Designing a minibinder against soybean pterocarpan synthase 1

The surface that this 85-residue helical minibinder covered on pterocarpan synthase 1 from Glycine max consisted of strands and neighboring loops, with hydrophobic side chains lying among charged and polar ones. All structures and outcomes here were computed, and none was checked by experiment.

Target sequence: TYYSSLTPTLLGFREEQFTHLHFFFHDVVTGPKPSMVFIAEPNGKAKDALPFGTVVAMDDPLTVGPEQDSKLVGKAQGIYTSISQEEMGLMMVMTMAFTDGDFNGSTISVLGRNMIMSEPVREMAIVGGTGAFRFARGYAQARFYSVDFTKGDAIVEYDVFVNHY

Starting binder: MSLEEKLEELGERLERIAEEIEKKFKKLMEDRNVDVKLLEEILELGKEFKEDFEEYKELAAKLGKKTPRYIFVFMVIDYVEKKLR

Co-folded model of the target and the binder:
Amino acid sequence: TYYSSLTPTLLGFREEQFTHLHFFFHDVVTGPKPSMVFIAEPNGKAKDALPFGTVVAMDDPLTVGPEQDSKLVGKAQGIYTSISQEEMGLMMVMTMAFTDGDFNGSTISVLGRNMIMSEPVREMAIVGGTGAFRFARGYAQARFYSVDFTKGDAIVEYDVFVNHY
Amino acid sequence: MSLEEKLEELGERLERIAEEIEKKFKKLMEDRNVDVKLLEEILELGKEFKEDFEEYKELAAKLGKKTPRYIFVFMVIDYVEKKLR
């Protein structure tokens, strides 16, 4: 047979833990060192908005405070894509990889609809993780801390609520 | 007026319109109900912005200068256009 039953003890599970993570996510669109790049652009041109079907790859720093030089705690790595024809809305498909503290070397995986124009708080699912976050479930809440309206750079405040073992 | 001075003047005008759009959009998002008058005001500002931005892009290209993307400005304009449909 190609399968067998396991128990939490055989997997090394500890008692279920609930963790609140709080950090600032920096999407740097402009300047000499952007943290994102357009990888698919409808009609072959980068437009002034993010038209339906745009795909962006990102490697966005996560920091303790909102300041650019605040302590780095990880990176959000993945894609976001414009997926709504009626209003501007993004699908986020990303891993948050931590490089600081008790969760150094661990990741959480985020999949979620992010309606940045109409929703002040955007809730996205935690669909898994690695390291300390194996079998993790939970949700992330994103809210703009600041937006450079003309350049498009954004700082997003994240509250992540994750259960793990 | 030199082409570079004309570009700078256009850029300043774009920034002023962008600031006004931002101000009105923030007010729009504070209300539970959609304020049609505010949507129409943003729409008219958006038309002006698009026209000036096309001129800016043409002039910047002639001068070998980079063009700002104005991503959030255009996202707001698109949002308003769709709401008034």

At the start, binder residues I21 and E22 in helix 1 and F72, V73 and V76 in helix 3 surrounded target F149. Binder F25, M75, V76 and Y79 touched target M117. Each candidate made its swaps in the best binder so far, called the parent sequence.

1. Against the parent sequence, K57A/M75I/V76Y was predicted to be about equivalent and was not kept. In helix 3, I75 retained methionine's contacts with target M88 and M117 but traded target L50 and I116 for A49. Y76 reached the same residues as valine, suggesting room for a ring. In helix 2, A57 gave up only a glancing contact with target D48.

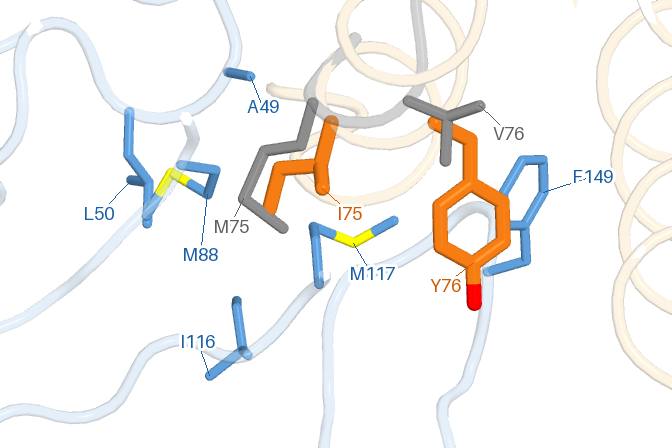
M75I/V76Y, with old side chains gray, new ones orange and target residues, including M88, M117 and F149, blue. Here and below, any dashes link polar atoms that lie close in one sampled model; the text goes by what most predictions agree on, which may be fewer bonds.

2. Introducing I21F/Y70Q/M75T decreased predicted affinity, so the parent sequence stayed. F21 still touched target F149, and loop residue Q70 replaced packing against target T150 with a hydrogen bond to its backbone. T75 lost target L50 and I116. Polar threonine may have suited that greasy patch poorly, but no swap was tested alone.

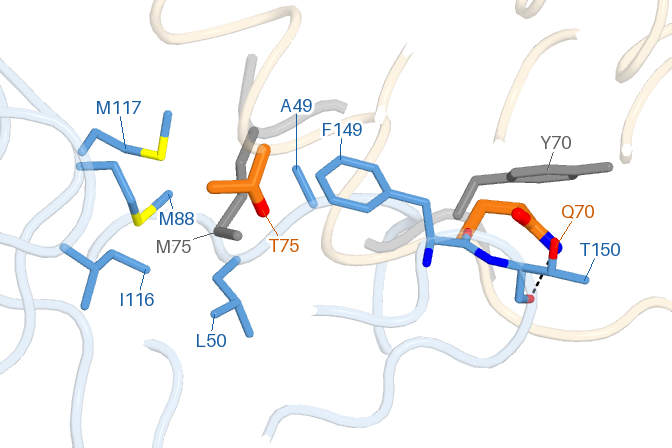
M75T/Y70Q with target L50, M88, I116, M117 and T150.

3. As a result of I21F/F25L/F74Y, expected affinity fell, and the swaps were dropped. The original residues had touched target F149, M117 and D48/A49, respectively. The candidate could not be placed reliably, leaving no new contacts to interpret. I21F had now appeared in two weaker predictions, making it a possible cause.

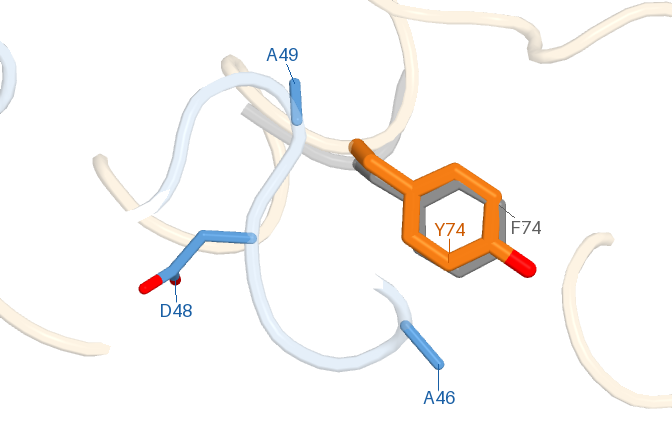
F74Y with target A46, D48 and A49.

4. Compared with the parent sequence, K6E/F72Y/V73I was predicted to be far worse and was discarded. K6 had made no lasting contact, whereas F72 had rested against target V147, F149 and G152, and V73 against target F149. No dependable binding arrangement emerged. An added hydroxyl or methylene may have crowded this hydrophobic cluster.

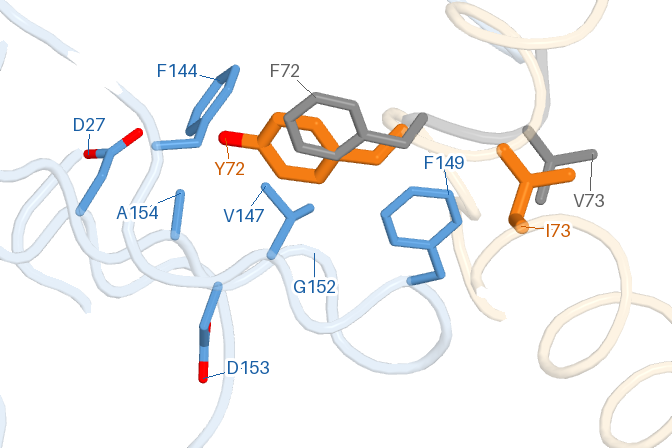
F72Y/V73I with target F144, V147, F149 and G152.

5. Introducing F72Y/V73I/V76I sharply decreased modelled affinity, and the parent sequence stood. All three swaps enlarged side chains touching target F149, and the binder's placement was again uncertain. The repeat pointed toward the shared F72Y/V73I pair, without separating the two.

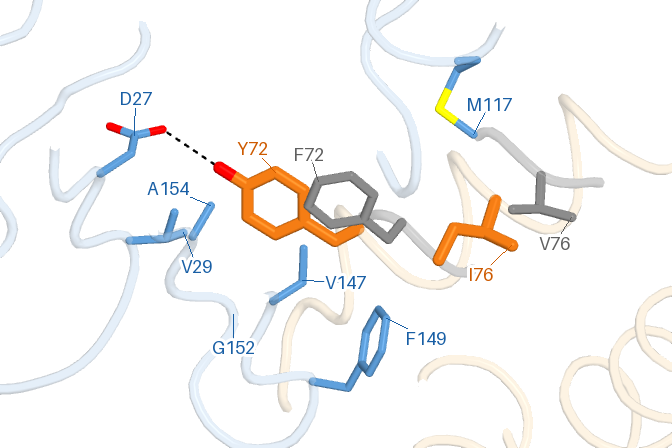
F72Y/V76I with target M117, V147, F149 and G152.

6. As a result of E22I alone, predicted affinity dropped steeply, and the swap was rejected. Glutamate had lain against target F149, but isoleucine gave no trustworthy complex. Even beside an aromatic ring, this helix 1 position apparently suited a flexible, polar side chain better than a branched hydrophobe.

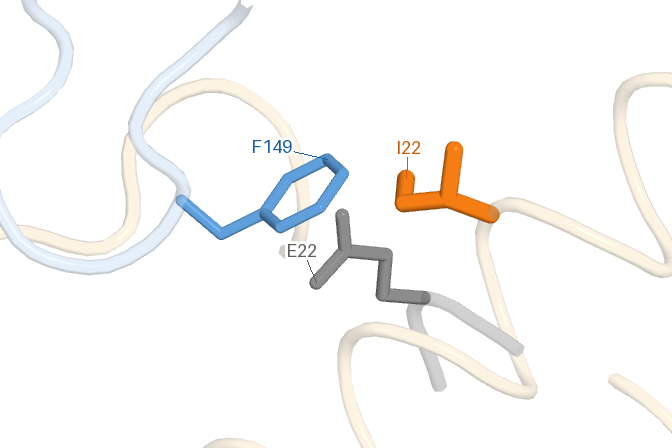
E22I with target F149.

7. Relative to the parent sequence, E15Y/Y70Q/F74Y was computed to be about equal and was not adopted. Y15 in helix 1 made fuller contact with target T150, while Q70 let go of it, so the two may have offset each other. Y74 preserved phenylalanine's contacts with target D48 and A49.

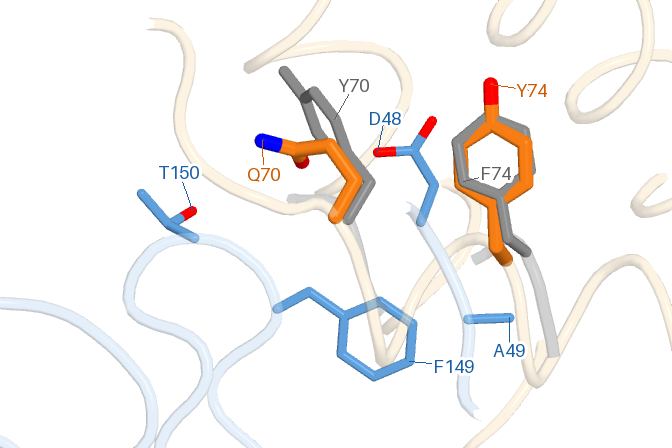
F74Y/Y70Q with target D48, A49, F149 and T150.

8. Introducing P68R/F74L/K82R slightly increased predicted affinity, and all three were carried forward. Where the loop proline had made no stable contact, R68 hydrogen-bonded to target T150 and touched target K151. The smaller L74 kept target A49 but lost D48. R82 moved lysine's hydrogen bond from the backbone of target Q85 to that of E86 and also reached target E87. The arginines' reach may have helped.

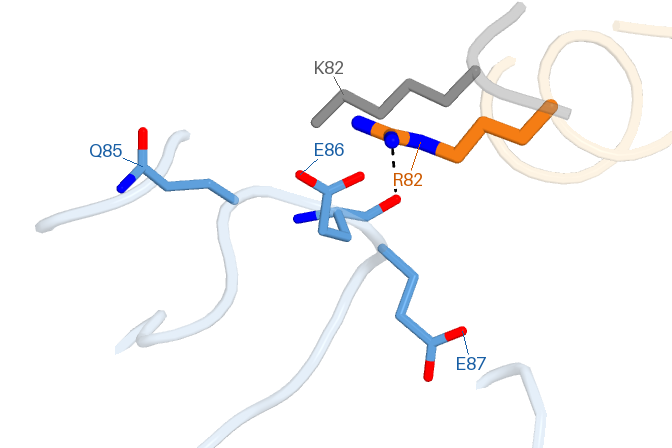
K82R with target Q85, E86 and E87.

9. As a result of E22Q/V76A/D78E, expected affinity rose, giving a new parent sequence. Q22 stayed against target F149 and added hydrogen bonds to the backbone of target V147 and F149. Unlike glutamate, glutamine can donate such bonds, a plausible source of the gain. A76 still touched target F149, and the longer E78 newly reached target M117, so the credit may have been shared.

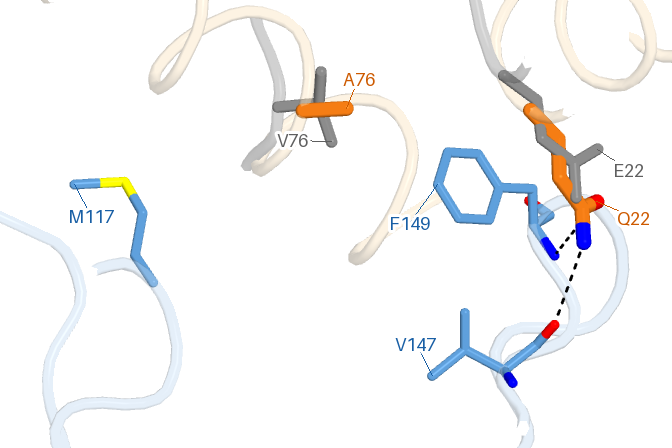
E22Q/V76A with target M117, V147 and F149.

10. Against this parent sequence, Q22E/Y70H/V73W was predicted to be far worse and was dropped. It removed the amide that had bonded to the target backbone, changed the ring beside target T150 and put a bulky indole where valine had met target F149. Lost bonds or crowding could have been responsible, but no reliable complex was available to tell.

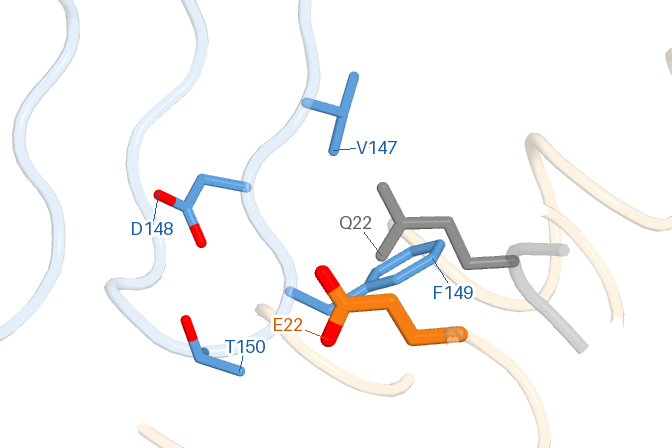
Q22E with target V147, D148, F149 and T150.

11. Introducing V73Y/A76V/R82N greatly decreased computed affinity, and nothing was kept. V73 and A76 had touched target F149, while R82 had reached target E86 and M117. The new placement was uncertain. Valine at binder position 76 had been tolerated earlier, so suspicion fell more on the bulky Y73 or the shortened N82.

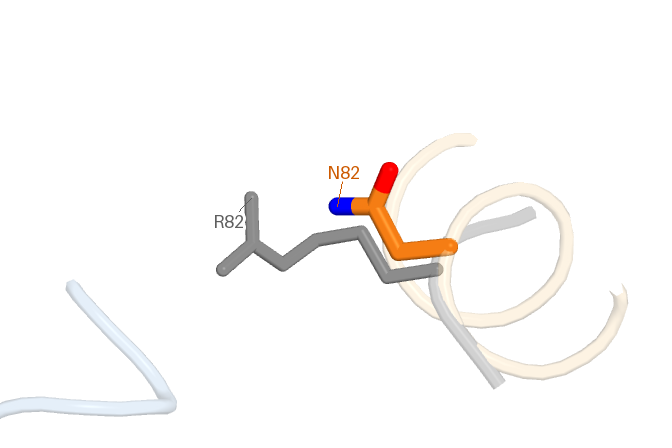
R82N, with the old binder laid onto the new pose.

12. As a result of F25W/R69Y/R82V, predicted affinity decreased, and the parent sequence remained. W25 touched target M117 as well as F149. However, Y69 exchanged a salt bridge with target E41 for contact with target V29, and V82 lost arginine's hold on target E86 and M117. Binder E78 and Y79 also left target M117. The added aromatic packing apparently did not repay these losses.

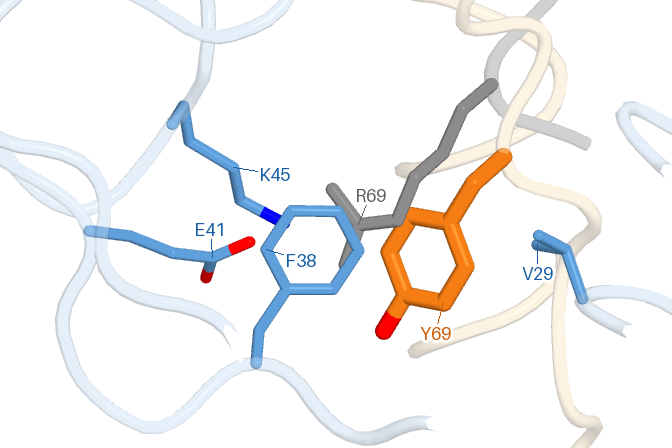
R69Y with target V29, F38, E41 and K45.

13. Compared with the parent sequence, M75A was modelled as about equivalent and was not retained. Alanine still touched target M88 and M117, though not I116. Binder I71 and F72 picked up contact with target M88, perhaps compensating for the missing bulk. A long side chain seemed dispensable here.

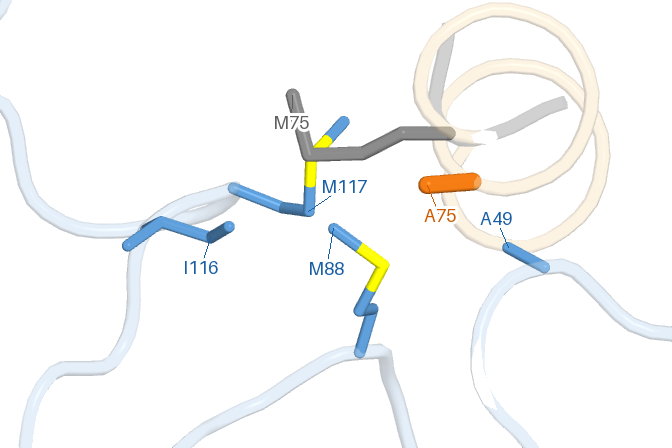
M75A with target A49, M88, I116 and M117.

14. Introducing Y70F increased predicted affinity, and the swap was kept. Tyrosine had rested on target T150, yet phenylalanine only grazed target F149 and T150, so its own contacts did not explain the gain. Losing the hydroxyl may have let the binder loop resettle: its R69 left target F38 and E41 to hydrogen-bond to the backbone of target T150 and lie against target K151.

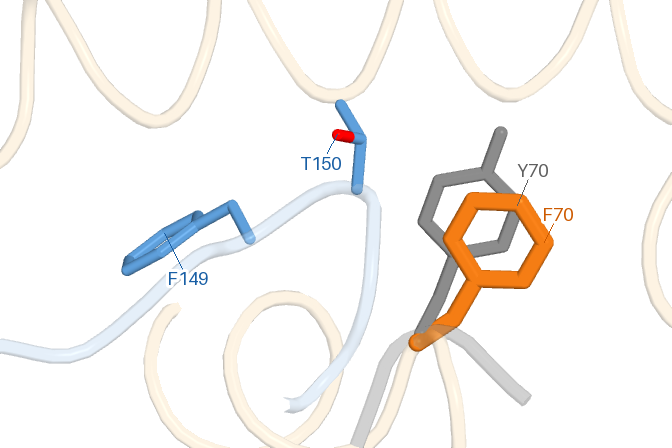
Y70F with target F149 and T150.

15. As a result of I21M/K50R/F53Y, expected affinity rose slightly, and this became the parent sequence. Flexible M21 kept isoleucine's contact with target F149, while nearby binder A18 gained target F149 and T150. In helix 2, two previously unengaged positions reached a target loop, R50 meeting its K47 and Y53 brushing its A46. Either helix could have supplied the benefit.

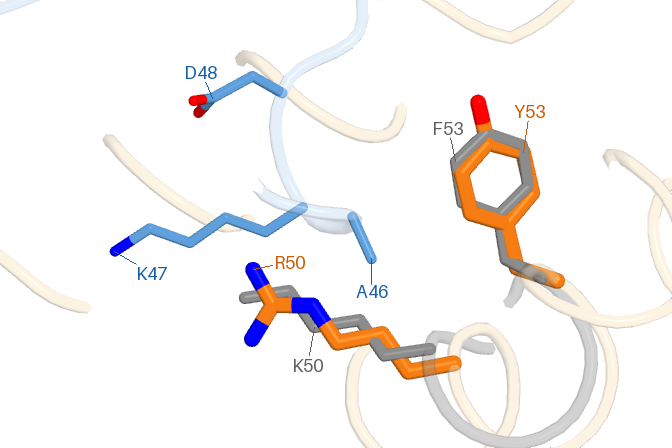
K50R/F53Y with target A46, K47 and D48.

16. Against the parent sequence, R68W was predicted to be slightly better and was carried forward. By then R68 no longer held any steady contact. Tryptophan lay against target F38 and hydrogen-bonded to target E41. Its aromatic ring and NH donor plausibly suited a spot where hydrophobic and acidic side chains sat together.

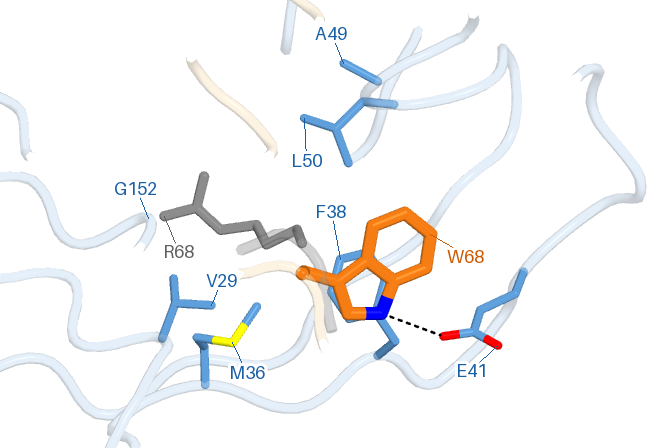
R68W with target V29, M36, F38 and E41.

17. Introducing E12R/E51K/V73A left modelled affinity essentially unchanged, and the swaps were not kept. Neither charge-reversed position engaged the target steadily before or after. A73 only skimmed target F149, where valine had made full contact, suggesting that this position tolerated a smaller side chain.

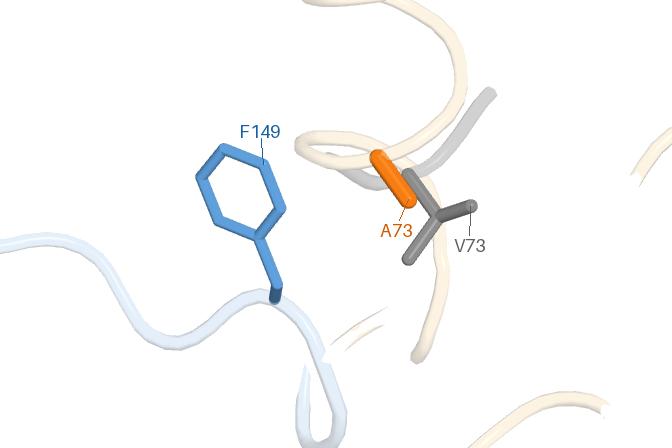
V73A with target F149.

The best design was candidate 16, predicted to be far better than the start. It carried I21M/E22Q/K50R/F53Y/P68W/Y70F/F74L/V76A/D78E/K82R.

Final binder: MSLEEKLEELGERLERIAEEMQKKFKKLMEDRNVDVKLLEEILELGKEFREDYEEYKELAAKLGKKTWRFIFVLMAIEYVERKLR

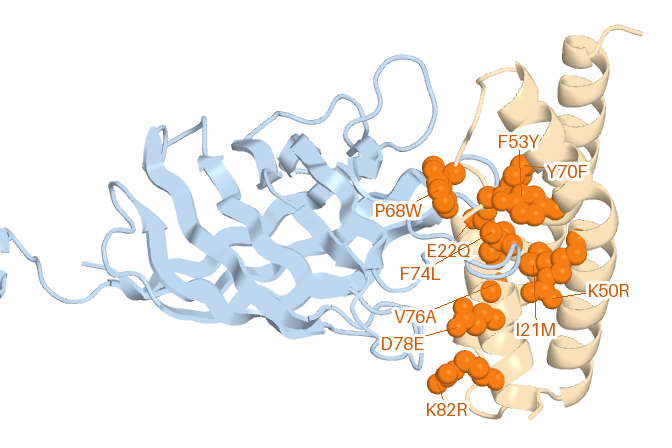
The final complex, with the target pale blue, the binder pale orange and side chains that differ from the start as orange spheres.

Overall, the predictions favored a binder that enclosed target F149 between two helices, using A18, M21, Q22 and F25 in one and F72, V73 and A76 in the other. They favored phenylalanine at binder position 72, spanning target F144, V147, F149, G152 and A154, with a small hydrophobe at 73 and an amide at 22 to bond to the target backbone. In the binder loop, they preferred tryptophan at 68, facing target F38 and E41, and phenylalanine over tyrosine at 70.

Binder M75, E78 and R82 covered a second patch around target M117, where position 75 accepted nonpolar side chains of several sizes. The clearest thing to avoid was isoleucine at binder position 22. The predictions also disfavored candidates with phenylalanine at 21, tyrosine at 72, anything larger than valine at 73, threonine at 75 or a short side chain at 82, although those swaps were only tested alongside others.